# A nanobody against a YbjN domain: helical face and C-terminal tail

A methionine near the C terminus of the target, a YbjN domain-containing protein from Rikenellaceae, offers both a hydrophobic side chain and an exposed backbone. Beside it lies a helix bearing aliphatic and charged residues, and the starting nanobody spanned the two. All structures and outcomes here are computed predictions, untested by experiment.

Target: MKTRITLLLLTLALLFPATTAWGADGPSAFAKRTQKEIMAYLRDAGYAPQIDEDGDILFTYQELKCYISLEDGDEGELFTKTFLLFSIPEDMTATDEVLLREAINKANEEYRMVKCYYTDTRILFMVDSWIRNASDYTSFFKLYMRGLHYASNEVMYGEE

Starting nanobody: EVQLVESGGGTVQPGGSLRLSCEVSGTIRSVNLMGWDRQAPGKQRELVATISSSGTTIYADSVKGRFAISRDKDKNTVYLEMNNLKPEDTAVYYCDVYSFRFATSRRVTSWGQGTQVTVSS

This is the structural model for those sequences.
């Protein structure tokens, strides 16, 4: 039983390259402290943030699940990703995929700081930033969320 | 409402050519596909050709190389040039505008009234 659990955990780690936002040794004390400060900001702003199983901040923004990941940089900075995930609709046809690519391209063209792309399973909207402290992040949080909201709304719901 | 008006149908001999036009009016989504489906008597409606807002085209295999779809963004009009027509191309051709609301997986299609194409010797 222990041997099979250990093997499963090892195979899962090998199957998900870059699934962690952290280096081989896990997050630095600075990253953990900065994450706690961002969590405190979100609680003070009226959100109910959690740390998910991947070590990311998870919270709800206007009924959407939003994630914040932090990764240690090489020179004492942190790389942050603030992102939304949506499922790829089932049974997408070739014509549906053309529409998705066109919507994504338009959103990437129109919205600052937000990138949009899709994989086999997800449609993603993401704001990346380099920060030296939590204040760098929290000072722009509302702008990040506004960008994510507008871009995702346009792609996922479209114009009426 | 979206209104679609087809024109250009008619009767031609095998090997002949026709050009279909569809004028689209009303409010449509900026990301869309415009094109044609067709329906022969007793058969299901099938995609013929469609073109996106950026000019990406998709054709049914049965019409590749014979039909050409194009779009005039300024007039909100889509065209289908049909060359080397065969009796099996006989059908009612329906113009459509197609969009997809990804959050709800809702496909939205608006259709025209159709125009008859008859290929007979």
């Amino acid at each position: 039983m222990k041997t099979r659990i250990t093997l499963l955990l090892l195979t899962l780690a090998l199957l998900f390259p870059a699934t962690t936002a952290w280096g081989a040794d896990g997050p630095s004390a600075f990253a953990k402290r900065t994450q706690k400060e961002i969590m405190a900001y979100l609680r003070d702003a009226g959100y109910a943030p959690q740390i998910d199983e991947d070590g990311d901040i998870l919270f709800t923004y206007q009924e959407l699940k939003c994630y914040i990941s932090l990764e240690d940089g090489d020179e004492g900075e942190l790389f942050t990703k603030t992102f939304l995930l949506f499922s790829i609709p089932e049974d997408m046809t070739a014509t549906d995929e053309v529409l998705l690519r066109e919507a994504i391209n338009k959103a990437n063209e129109e919205y600052r700081m937000v990138k949009c792309y899709y994989t086999d399973t997800r449609i993603l909207f993401m704001v990346d930033s380099w920060i030296r402290n939590a204040s760098d992040y929290t000072s722009f949080f509302k702008l990040y969320m506004r960008g994510l909201h507008y871009a995702s709304n346009e792609v996922m719901y479209g114009e009426e | 409402e979206v209104q679609l008006v087809e024109s250009g149908g008619g009767t031609v001999q095998p090997g002949g050519s026709l050009r279909l036009s569809c004028e689209v009016s009303g409010t449509i989504r900026s990301v869309n596909l415009m094109g044609w489906d067709r329906q022969a008597p007793g058969k299901q409606r099938e995609l013929v050709a469609t073109i996106s807002s950026s000019g990406t085209t998709i054709y049914a295999d049965s019409v590749k190389g014979r039909f050409a779809i194009s779009r005039d963004k300024d007039k909100n009009t889509v065209y289908l040039e049909m060359n080397n027509l065969k009796p099996e191309d006989t059908a009612v051709y329906y113009c459509d505008v197609y969009s997809f609301r990804f959050a709800t997986s809702r496909r939205v299609t608006s259709w025209g009234q159709g125009t008859q194409v008859t290929v007979s010797s």

Numbering is sequential along each chain rather than by an antibody scheme. Mutations are always in the nanobody, and each mutant was compared with the parent, the best design up to that point.

## CDR1 and the edges of the site

The first mutant was S30→R/V31→F. S30 had hydrogen-bonded to target K106, while V31 lay against target L99, E102 and A103. The modelled interface improved, and this became the parent. R30 formed salt bridges with target E110 and E154 despite the like charge of K106 nearby, and F31 traded L99 for K106 and E154. Both longer side chains bridged the helix and the C-terminal segment, so either could have contributed.

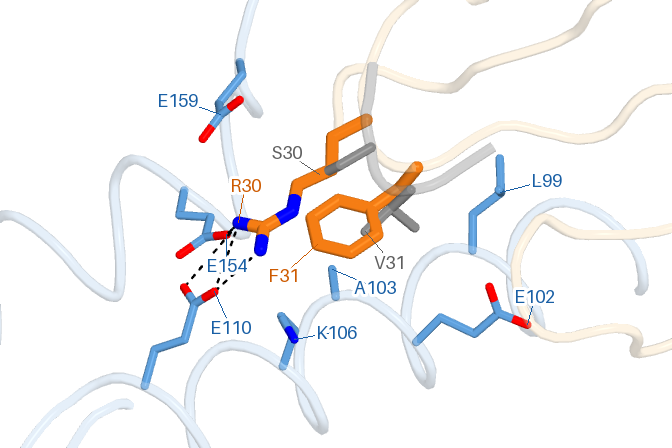
S30→R/V31→F near target L99, E102, A103, K106, E110 and E154, with old side chains gray, new ones orange and target residues blue. In every panel, a dashed line is a polar contact in that particular model; the text goes by what most predictions agree on, which may be fewer bonds.

R29→S/Y98→Q replaced an arginine bonded to the target's Y157 backbone and a tyrosine that bonded to target D96 and rested on L99. Predicted affinity held level, and the parent stayed. S29 only grazed target E159, and Q98 only grazed T95 and L99, suggesting that neither original hydrogen bond was essential.

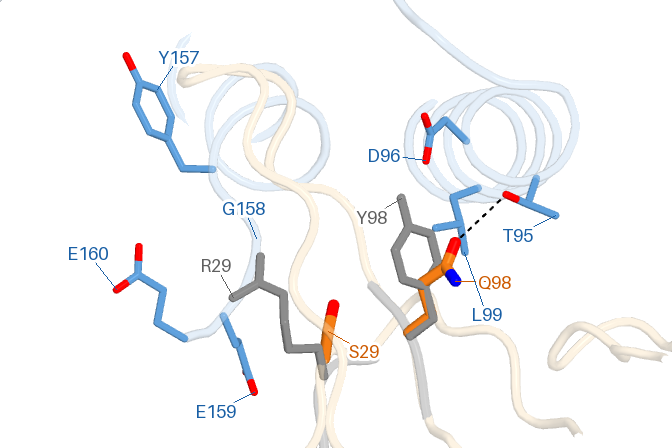
R29→S/Y98→Q beside target T95, D96, L99, Y157 and E159.

In S54→E/V108→L, the serine had hydrogen-bonded to target E102, and the valine had no stable target contact. Computed binding went up, and both mutations were carried forward. E54 lay against target E102 and paired with K106, while L108 stayed clear of the target. The salt bridge was chemically sensible, but this mutant could not establish it as the cause.

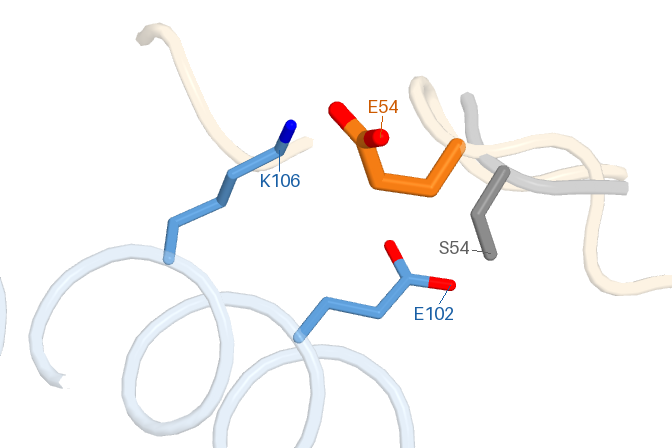
S54→E with target E102 and K106.

R101→I removed a CDR3 arginine that lay on target Y157 and bonded to its backbone. The result was a predicted gain and a new parent. I101 merely brushed target M156 and Y157, so contacts did not explain the gain. A β-branched residue may have steadied the loop.

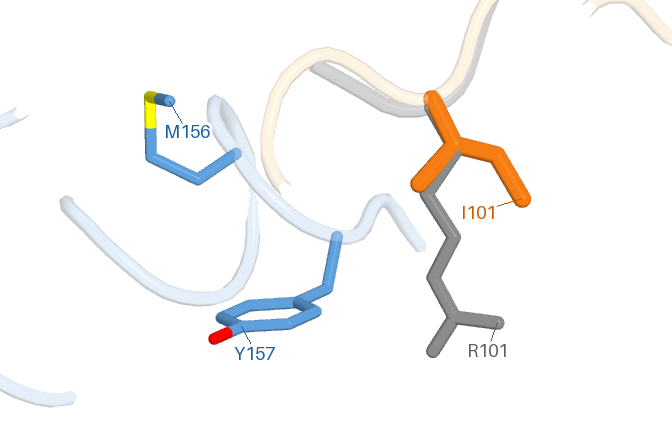
R101→I next to target M156 and Y157.

## CDR2 against the helix

E54→Y exchanged the glutamate that touched target E102 and paired with K106. The modelled interface was essentially unchanged, and E54 was retained. The tyrosine lay on the same residues, so either packing compensated for the salt bridge or the bridge had mattered little.

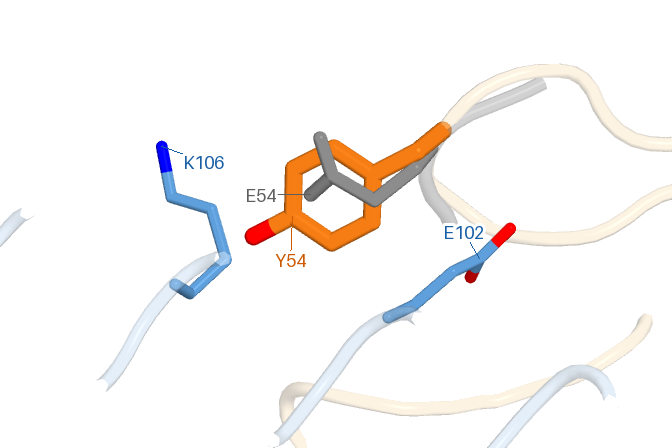
E54→Y over target E102 and K106.

T27→P/S52→Y altered a threonine that skimmed target E160 and a serine hydrogen-bonded to target E102. Predicted affinity fell. P27 remained peripheral, while Y52 spread over target T95, V98, L99 and E102 without the hydrogen bond. Nanobody L33 lost target L99 and nanobody I58 lost T95, as though the ring had displaced its neighbours, although the proline may also have cost something.

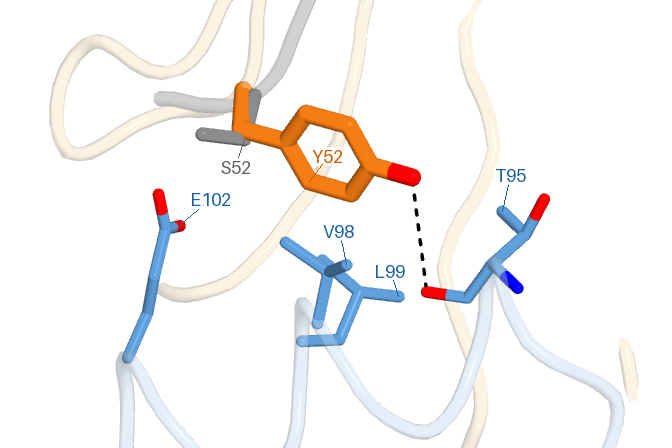
S52→Y facing target T95, V98, L99 and E102.

S52→Q changed that E102-bonded serine alone. Computed binding dropped sharply. Q52 touched only target V98, nanobody T56 lost its hold on V98 and E102, and nanobody E54 came close to the like charge of E102. Polarity was evidently insufficient: the position seemed to need a short hydrogen-bond donor.

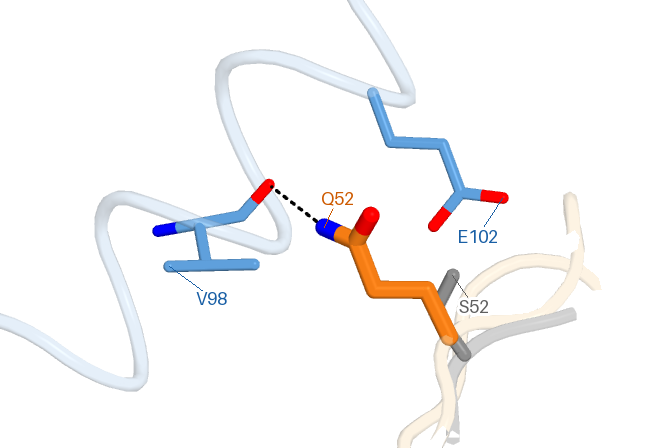
S52→Q near target V98 and E102, with the old nanobody laid onto the new pose.

## The hydrophobic pocket and the helical face

T56→Y/F102→L involved a threonine that touched target V98 and bonded to E102, and a phenylalanine seated among target P89, M92, D96, L99, L100 and M156. The modelled interface deteriorated. Y56 kept V98 but lost the hydrogen bond. L102 preserved the backbone pairing with target M156 and reached I123 and V155, yet gave up M92, D96 and L99. Leucine probably filled the pocket less well, though the mutations were not separated.

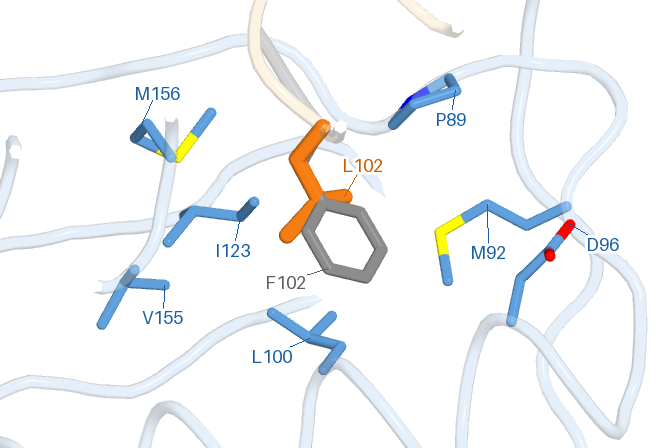
F102→L among target P89, M92, D96, L100, I123, V155 and M156.

F31→Y/T56→V changed the ring lying on target E102, A103, K106 and E154, along with the threonine at V98 and E102. There was no clear predicted gain or loss, so the parent remained. Y31 kept the packing and added a hydrogen bond to target E154, while V56 kept only V98. Both substitutions seemed tolerable, unless their effects cancelled.

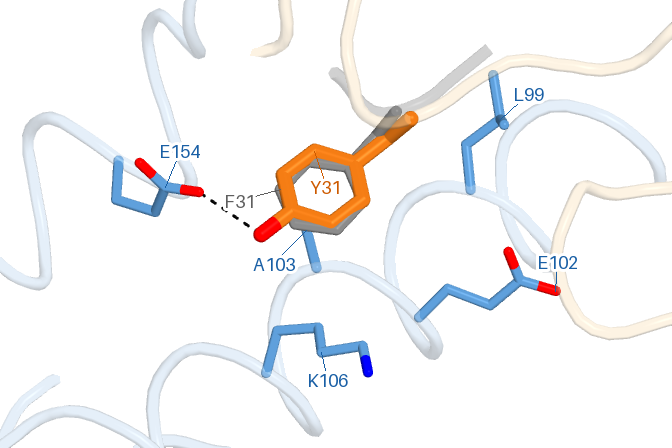
F31→Y against target E102, A103, K106 and E154.

R29→F/F102→N replaced the arginine at target Y157 and G158 and the phenylalanine in the pocket. A large predicted loss followed. F29 lay along target G158, E159 and E160. N102 bonded to the target backbone at V155 and M156 but packed only against M156. Since R29 had been replaced earlier without evident cost, the vacated pocket was the likelier cause.

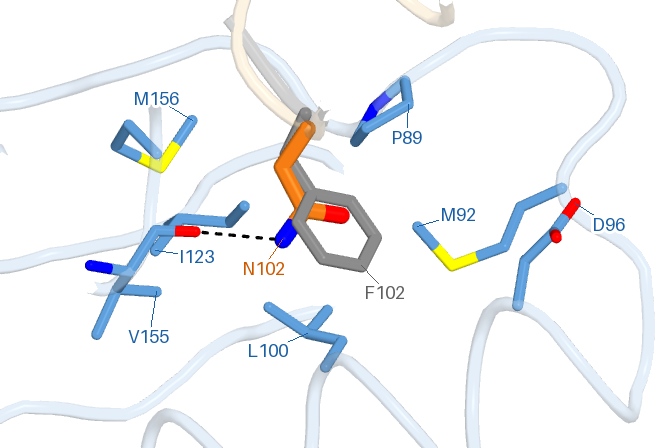
F102→N with target P89, M92, L100, V155 and M156.

In F31→M/R107→L, the ring had spanned target E102, A103, K106 and E154, and the arginine had paired with target D96 and bonded to the D91 backbone. Computed binding went down. M31 retained only E102 and A103, and L107 made no lasting contact. Either the smaller footprint or the missing charge pair could account for this.

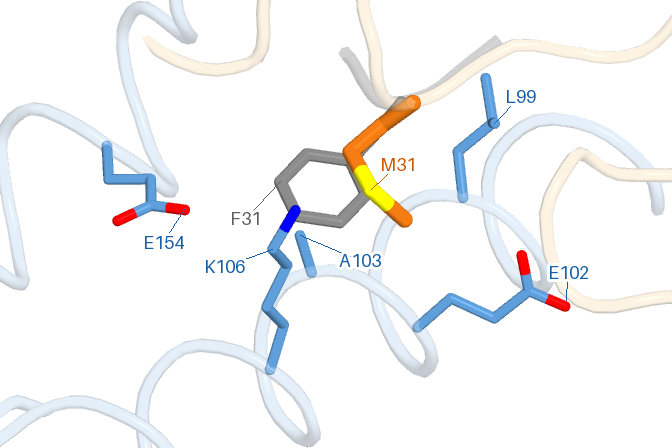
F31→M beside target E102, A103, K106 and E154.

S53→Q/Y98→P changed a serine that just reached target E102 and the tyrosine at target D96 and L99. Predicted affinity declined. Q53 bonded to E102 through its backbone, but nanobody F31 and T56 lost their contacts with that glutamate, and P98 scarcely touched L99. Because glutamine had been tolerated at 98, proline's backbone constraint or a disturbance from Q53 seemed likelier than simple loss of the ring.

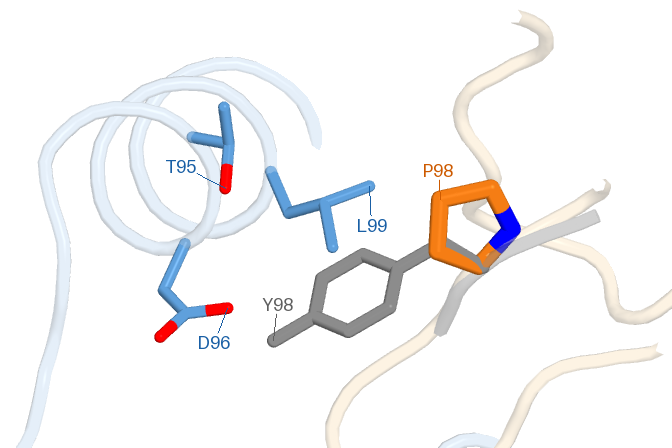
Y98→P near target T95, D96 and L99.

L33→H/S52→A replaced the leucine on target T95 and L99 and the serine bonded to E102. The modelled interface worsened. H33 added target V98 and a bond to the T95 backbone, whereas A52 only brushed V98. Small size alone may not suffice at 52, although a polar histidine on this aliphatic patch could share the blame.

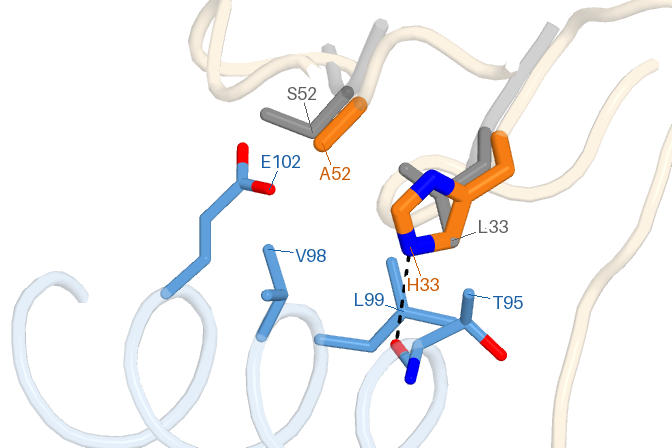
L33→H/S52→A along target T95, V98, L99 and E102.

F31→I/S52→F removed both the ring reaching target K106 and E154 and the hydroxyl bonded to E102. Predicted affinity fell steeply. I31 drew back to target L99, E102 and A103, like the original valine. F52 covered target T95, V98, L99 and E102, while nanobody T56 and I58 lost contacts, again suggesting crowding at 52.

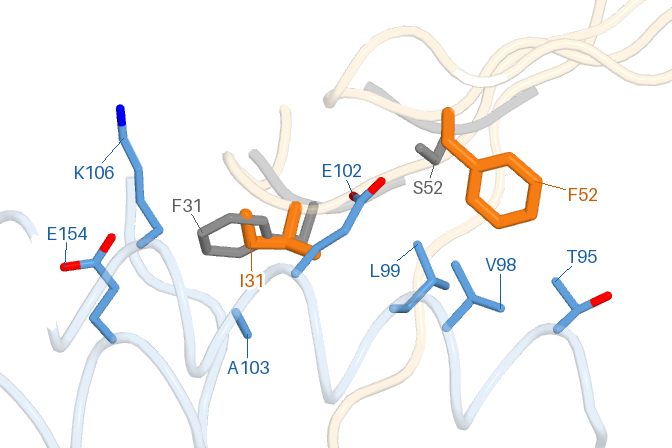
F31→I/S52→F with target T95, V98, L99, E102, A103, K106 and E154.

## The C-terminal segment and its surroundings

S99→G/F102→S changed a serine that grazed target L99 and the pocket phenylalanine paired with the M156 backbone. The predicted loss was large. G99 stayed marginal, and S102 touched only target Y157. Nanobody residues 102 and 103 both lost their backbone bonds to target M156, despite new CDR1 contacts with E159 and E160. The ring may normally hold that pairing in register, though glycine could also have loosened the loop.

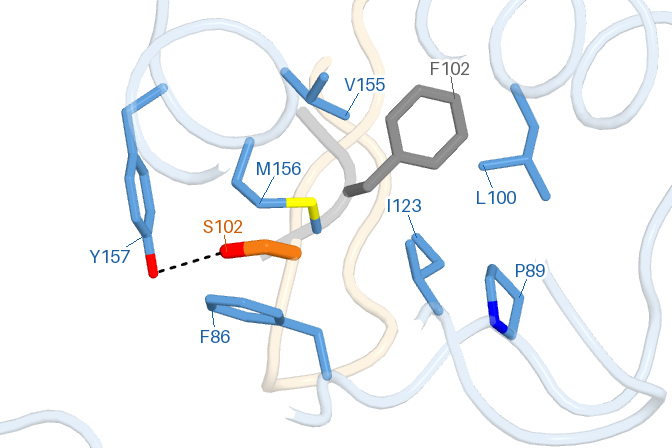
F102→S near target P89, L100, V155, M156 and Y157.

E54→W again replaced the glutamate at target E102 and K106. Computed binding hardly moved, and the parent was kept. Tryptophan lay on both residues as tyrosine had, suggesting room for bulk but little reward for it.

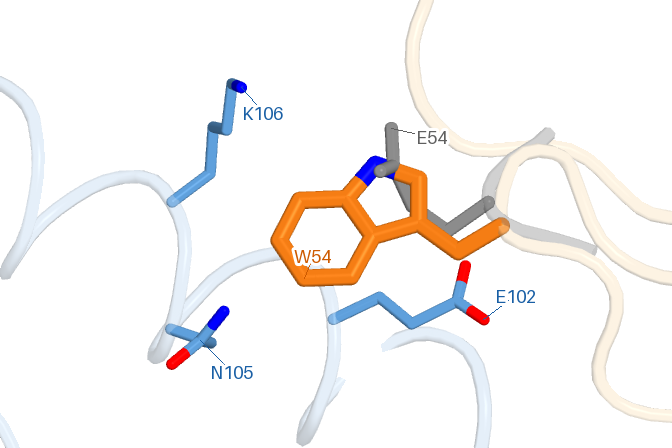
E54→W beside target E102, N105 and K106.

M34→I/E54→S altered a methionine with no stable target contact and removed the salt bridge to target K106. Predicted affinity stayed about level, leaving the parent in place. I34 remained out of contact, and S54 regained its hydrogen bond to target E102. This cast further doubt on the salt bridge as the source of the S54→E/V108→L gain, which the contacts left unexplained.

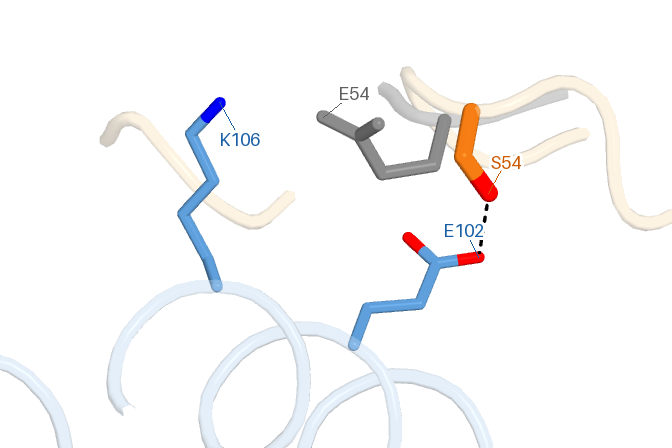
E54→S with target E102 and K106.

L33→I/F102→P changed the leucine on target T95 and L99 and the ring in the pocket. The modelled interface deteriorated. I33 kept the same partners, but P102 touched only target M156 and, lacking an amide hydrogen, lost the backbone bond. That pointed to the proline as the probable cause.

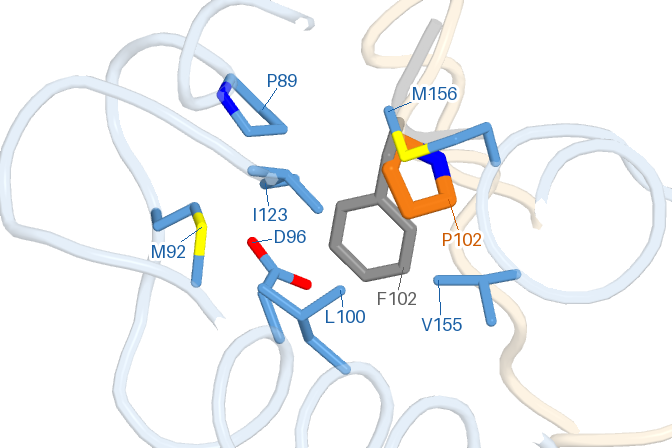
F102→P among target P89, M92, L100, V155 and M156.

## What the target wants

The best design was the parent established by R101→I, carrying S30→R/V31→F/S54→E/R101→I/V108→L. Its interface was confidently modelled, and its predicted binding was far better than that of the start.

Final nanobody: EVQLVESGGGTVQPGGSLRLSCEVSGTIRRFNLMGWDRQAPGKQRELVATISSEGTTIYADSVKGRFAISRDKDKNTVYLEMNNLKPEDTAVYYCDVYSFIFATSRRLTSWGQGTQVTVSS

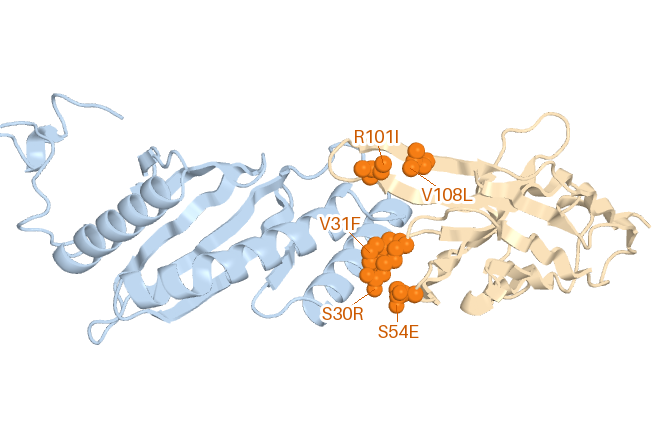
The whole final complex, with the target pale blue, the nanobody pale orange and side chains that differ from the start as orange spheres.

The predictions favor phenylalanine at nanobody position 102, filling the target pocket around P89, M92, L99, L100 and M156, with the backbone of nanobody residues 102 and 103 paired to M156. Every mutant with a smaller residue there fared worse, though each carried a second mutation. They also favor serine at nanobody 52, small enough to fit against the helix and able to bond to target E102.

In CDR1, the preferred arrangement is arginine at 30 facing target E110 and E154, an aromatic ring at 31 reaching K106 and E154, and leucine at 33 over T95 and L99. In CDR3, isoleucine is favored over arginine at 101, and R107 is probably worth keeping opposite target D96. Nanobody position 54 is permissive, and the hydrogen bonds from 29, 56 and 98 appear negotiable. The changes to avoid are adding bulk or removing the hydroxyl at 52, shrinking or polarizing 102, and probably placing proline at 98 or 102.